Editing a minibinder against a hemerythrin-like protein

The target is a hemerythrin-like domain-containing protein from Burkholderiales: MADDVAHHAELVQELVNDHRQLLEAYHGLKRSADDGDITAFRAALARFKSLLVPHVVKEAYKVYTYLRQTLKARGDMDAYQRVNGYKAEMGHIGEAAIQFIDTYTQAQDDDIDFEQVRSALREIGVLLGDRIRREEADLYPLYRTLN

The starting binder has 94 residues: SDEEREVRRIRRKLRRWRRLADSYRRPGDALDGGGVFSAAELEAYIRALEAMAALIIESTDPELTRELYRLLEEALDLLEEIVGAMRERARRRR

A model of the two together, with the target as the first chain:
Amino acid sequence: MADDVAHHAELVQELVNDHRQLLEAYHGLKRSADDGDITAFRAALARFKSLLVPHVVKEAYKVYTYLRQTLKARGDMDAYQRVNGYKAEMGHIGEAAIQFIDTYTQAQDDDIDFEQVRSALREIGVLLGDRIRREEADLYPLYRTLN
Amino acid sequence: SDEEREVRRIRRKLRRWRRLADSYRRPGDALDGGGVFSAAELEAYIRALEAMAALIIESTDPELTRELYRLLEEALDLLEEIVGAMRERARRRR
């Protein structure tokens, strides 16, 4: 039904706020890994997880589902296909970040190699930054216009 | 707690659906899960929900737990429709 996934003007602002907090948490991860500080790394990882996982689910359920349903119903198949491309790309980025979180949450302290952590964080940082910029520049304005 | 027990039950269901979604997936297949997700996207979405369920169990913040649980319930309704659509399409192909 149309009311199951409705448009909410405040959702975009909530998601933009999530992005700010995610970037702060990412930088906390990077700092703790640069310092080689296990205790700080564990805390930063838990915070990053607590921000990232709900954000990914909110986007999939509330943004992408709404956009795909609405654009398909309007017959705007070009925008529909663009959103599908974004969704697939953002899903891969989210999966990579969640896999990073799972890997290091389960790792024993002695098994954590901060050189490998820093390498993974550089890759995640590029992907996360690109995702945030594209969502705020393209995806979220599209969501707002389909009110 | 009763909420933790229910979330663990949900996690078991999500793991079953993940395996089921994977079993319907063919290499390069973009099977449409009722027009909402491809099989690959469905698998990624289920994995995100599994991670959220784990976060709920691990959390010590009651307000976060309630918020995440409500989101999980909403997302599960959509997922049940998608899995149903995938099963129907797989059945028709046979």

The site is helical, with a hydrophobic strip formed by target V53, P54, V57, A60 and Y61. Binder helices 2 and 3 lie along it, and binder E58 and E41 form flanking salt bridges with target K49 and K87, respectively. All structures and effects of edits here are computed predictions, not measurements. Each design is compared with its parent, the best so far.

1. Adding Y45->W, A75->Y and L78->D is predicted to weaken binding. In the parent, Y45 rests on target A60, A75 grazes target V57 and Y61, and L78 meets target Y61 and T65. The variant cannot be placed reliably, perhaps because bulkier rings and a carboxylate suit this snug, largely nonpolar patch poorly.

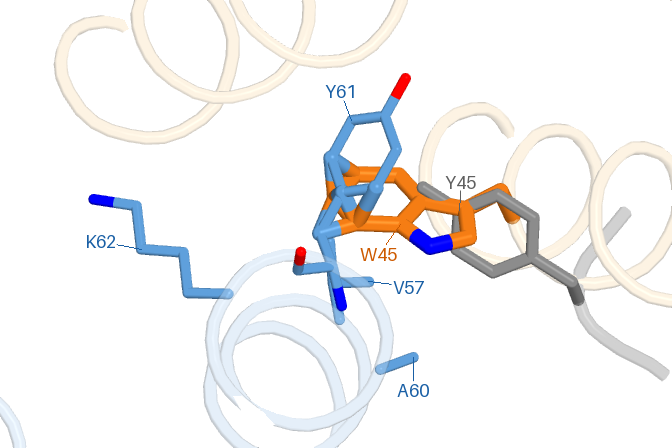
Y45->W with target V57, A60, Y61 and K62, showing the old side chain in gray, the new in orange and the target in blue. Only one of the repeated predictions is pictured each time, with dashes for its possible hydrogen bonds; a bond that most other predictions lack is treated as absent in the text.

2. With A48->L and L68->W, the design ranks far above the parent in predicted binding. A48 only skims the surface, whereas leucine settles on target V56. W68 keeps the leucine's contact with target P54 and extends to target S50. Binder Y45 also gains contacts with target Y61 and K87, though V36, E41 and E74 each give up some contact. Better filling of the interface is a plausible cause, but neither edit can be credited alone. Both carry forward.

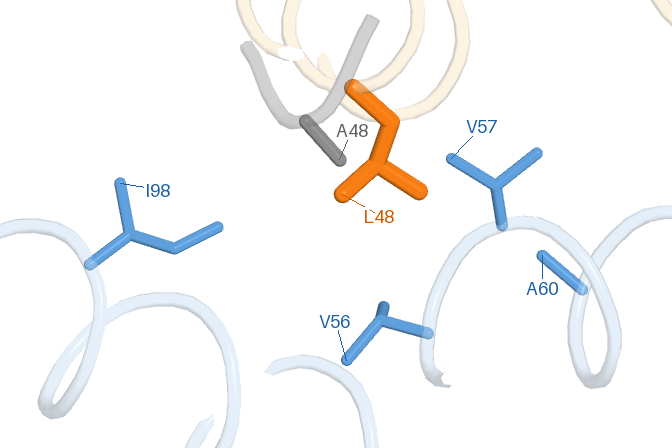
A48->L with target V56, V57, A60 and I98.

3. The L55->I, E67->Y variant's modelled binding falls far short of the parent's. Y67 replaces an acid uncomfortably near target E14 and hydrogen-bonds to target E14 and K58, which looks helpful. But I55 loses the leucine's hold on target S50 and P54. Isoleucine branches closer to the backbone and may fit less well, although the tyrosine could also carry a cost.

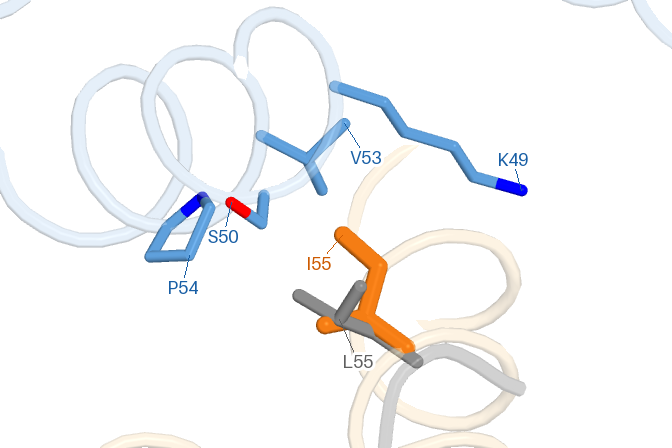
L55->I with target K49, S50, V53 and P54.

4. Adding F37->I, L48->P and E58->D should leave predicted binding about the same, so the parent stays. I37 loses a glancing contact with target R68, D58 no longer forms the salt bridge to target K49, and binder Y45 stops packing against target A60. Proline still meets target V56. It usually disrupts helices, so I would treat this tolerance cautiously.

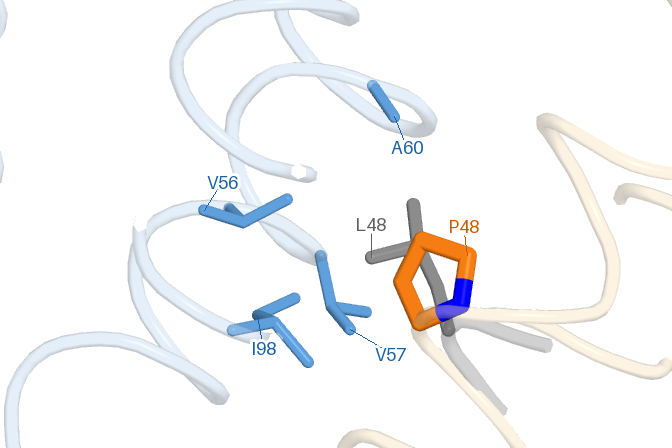
L48->P with target V56, V57, A60 and I98.

5. With E41->S and R47->N, the design is predicted to rank below the parent. Neither side chain at binder position 47 touches the target consistently. The likelier cost is at 41, where a short, neutral serine gives up the salt bridge to target K87.

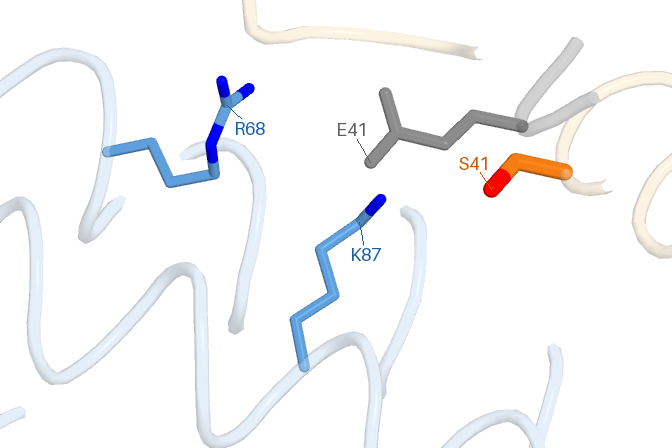
E41->S with target R68 and K87.

6. The L49->Y, A51->L, L55->I variant is expected to bind much less well than the parent. L51 reaches beyond target V53 to I98, but Y49 loses target Y61, and I55 again loses target P54. Binder Y45 also parts from target Y61, and binder E74 from target K62. Both designs containing I55 fare badly, though neither isolates it.

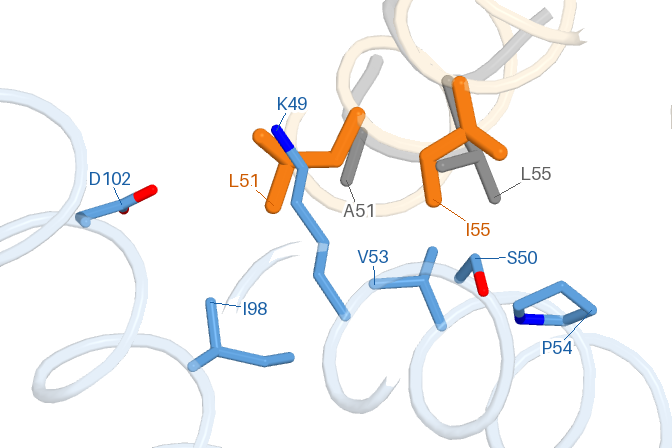
L55->I and A51->L with target K49, S50, V53, P54 and I98.

7. Adding F37->Q, E41->Q and Y45->F is predicted to make binding much weaker. The parent's Y45 sits against target A60, Y61 and K87 and hydrogen-bonds to the backbone of target A60. Phenylalanine lacks the hydroxyl for that bond, and Q41 lacks the charge to pair with target K87. The binder shifts, leaving none of the edited residues in stable contact, which suggests this end has lost its anchors.

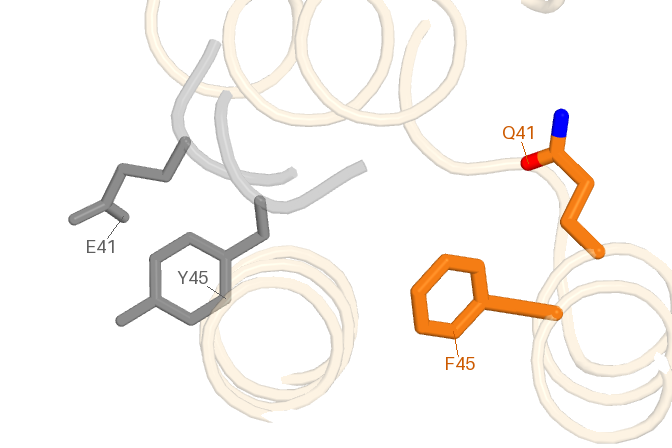
Y45->F and E41->Q, with the old binder laid onto the new pose and no target residue near enough to draw.

8. With Y45->F and L78->Y, computed binding ranks below the parent's. This time F45 stays against target A60 and Y61, but without the hydrogen bonds or the contact with target K87. Y78 keeps the leucine's partners and adds target V5, while binder L49 and A75 lose target Y61. The missing hydroxyl, the extra bulk at 78 or both could be responsible.

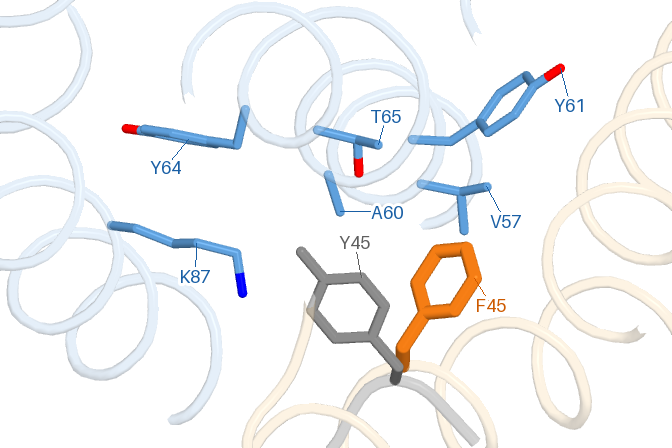
Y45->F with target A60, Y61, Y64 and K87.

9. The D29->E, V36->D, L78->I variant outperforms the parent in predicted binding. In the loop, V36 only brushes target R68, whereas aspartate forms a salt bridge with target K72, a sensible match for this basic edge. I78 trades target T65 for V5 while keeping target Y61, which binder L79 now joins. Position 29 makes no lasting contact either way. The gain could come from charge or packing, and all three edits carry forward.

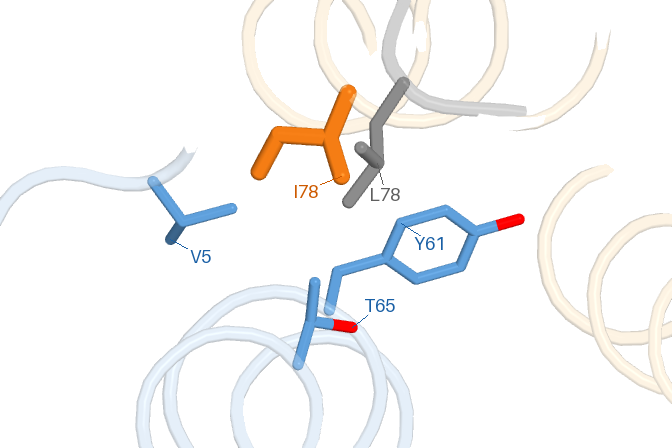
L78->I with target V5, Y61 and T65.

10. Adding D2->E and A85->S is expected to make little difference to binding. These mild edits, in helices 1 and 3, involve no consistent contact with the target before or after. The parent is kept.

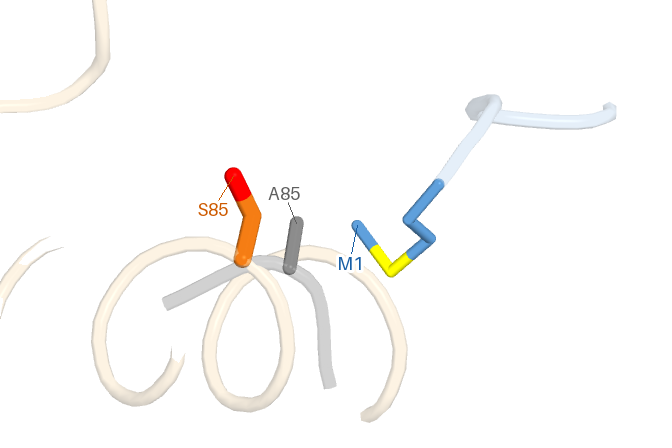
A85->S with target M1.

11. With Y45->L, L49->Y and E58->Y, the prediction falls far below the parent. Leucine cannot supply Y45's ring or hydroxyl, Y49 adds bulk where leucine fits against target V57 and Y61, and Y58 removes the charge facing target K49. No dependable pose emerges, so these explanations remain conjecture.

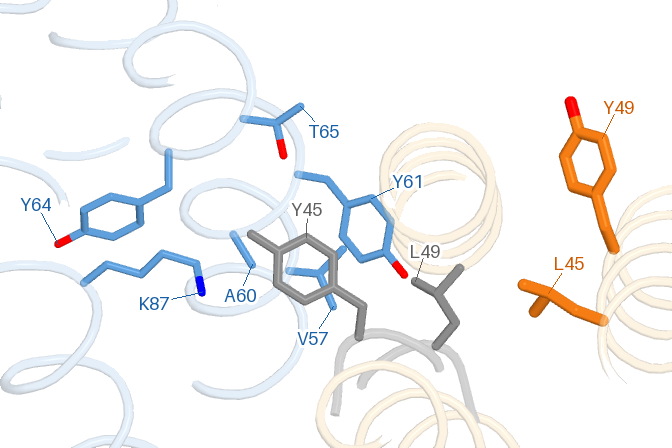
Y45->L and L49->Y, laid onto the earlier design's pose, with target V57, A60, Y61 and K87.

12. The A39->R, A44->F, D77->G variant's modelled binding underperforms the parent's. None of the original residues steadily engages the target, and only F44 begins to, at target G91 and E95. The contacts do not explain the decline, though glycine may destabilize helix 3.

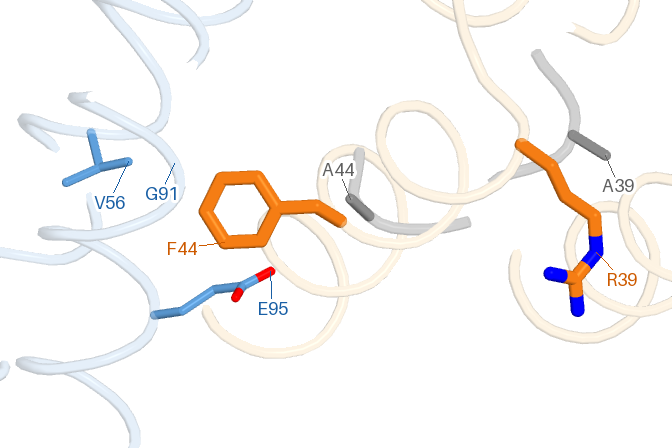
A44->F and A39->R with target V56, G91 and E95.

13. Adding A39->R and A40->R is predicted to weaken binding sharply. Neither alanine has a regular partner on the target, yet the variant has no trustworthy placement. Adjacent positive charges might unsettle the start of helix 2 or repel the target's basic edge.

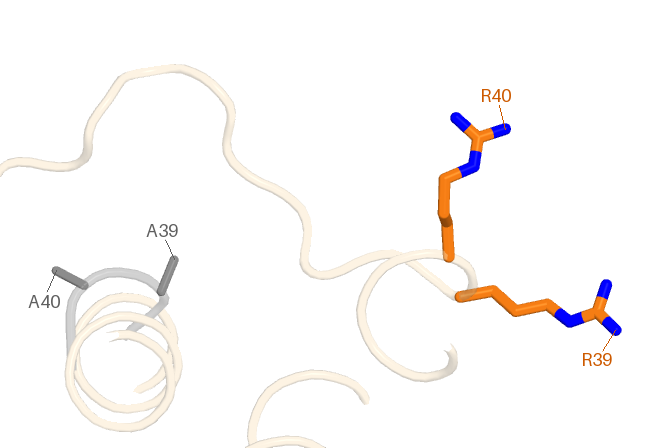
A39->R and A40->R, laid onto the earlier design's pose, with no target residue near enough to draw.

14. With G34->D, A40->R and A54->D, the design trails the parent in predicted binding. These positions lie outside the parent's interface, and afterward D34 merely grazes target K72. Binder G35 loses a backbone hydrogen bond to target Y80, and binder L79 leaves target Y61. The loop may depend on glycine's flexibility.

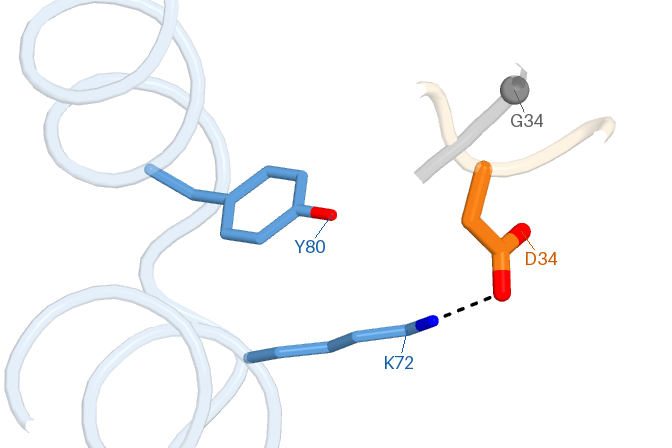
G34->D with target K72 and Y80.

15. The G34->D, A44->F variant is expected to bind less well than the parent. F44 gains contact with target E95 and I98, while D34 finds no stable partner. The bond from binder G35 to target Y80 disappears again, which points to the shared edit at 34, although F44 also appears only in poorer designs.

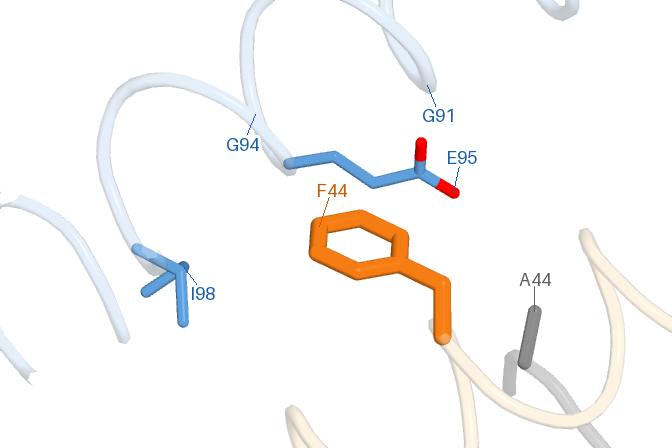
A44->F with target G91, G94, E95 and I98.

Design 9 is the best overall, carrying D29->E, V36->D, A48->L, L68->W and L78->I. Its interface is confidently modelled, and its predicted binding is far better than the starting binder's.

Its sequence is: SDEEREVRRIRRKLRRWRRLADSYRRPGEALDGGGDFSAAELEAYIRLLEAMAALIIESTDPELTREWYRLLEEALDILEEIVGAMRERARRRR

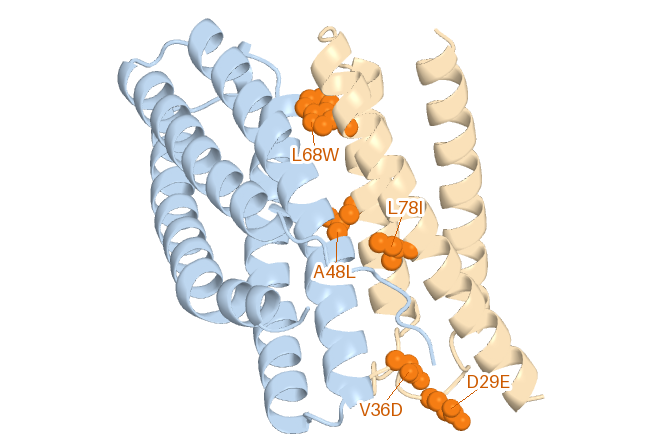
The final complex, with the target pale blue, the binder pale orange and side chains that differ from the start as orange spheres.

Against this target, the predictions favor close hydrophobic cover of the central strip. Binder L48, L49, A51, M52 and L55 supply it from helix 2, and W68, L71, A75, I78 and L79 from helix 3. The largest gain comes from enlarging 48 and 68 together. Position 45 does best as tyrosine, with its ring packed and its hydroxyl bonded to the target backbone. Around the rim, the favored design sets acids against lysines: binder D36, E41, E58 and E74 pair with target K72, K87, K49 and K62, respectively, although the bridge at 58 appears dispensable.

The predictions disfavor designs that replace binder Y45, neutralize E41, or introduce isoleucine at 55, tyrosine at 49, aspartate at 34, phenylalanine at 44 or arginines at 39 and 40. Each warning comes from combined edits, so individual blame is uncertain. New peripheral contacts bring no reliable predicted gain, especially when the existing fit around target P54 and Y61 is disturbed.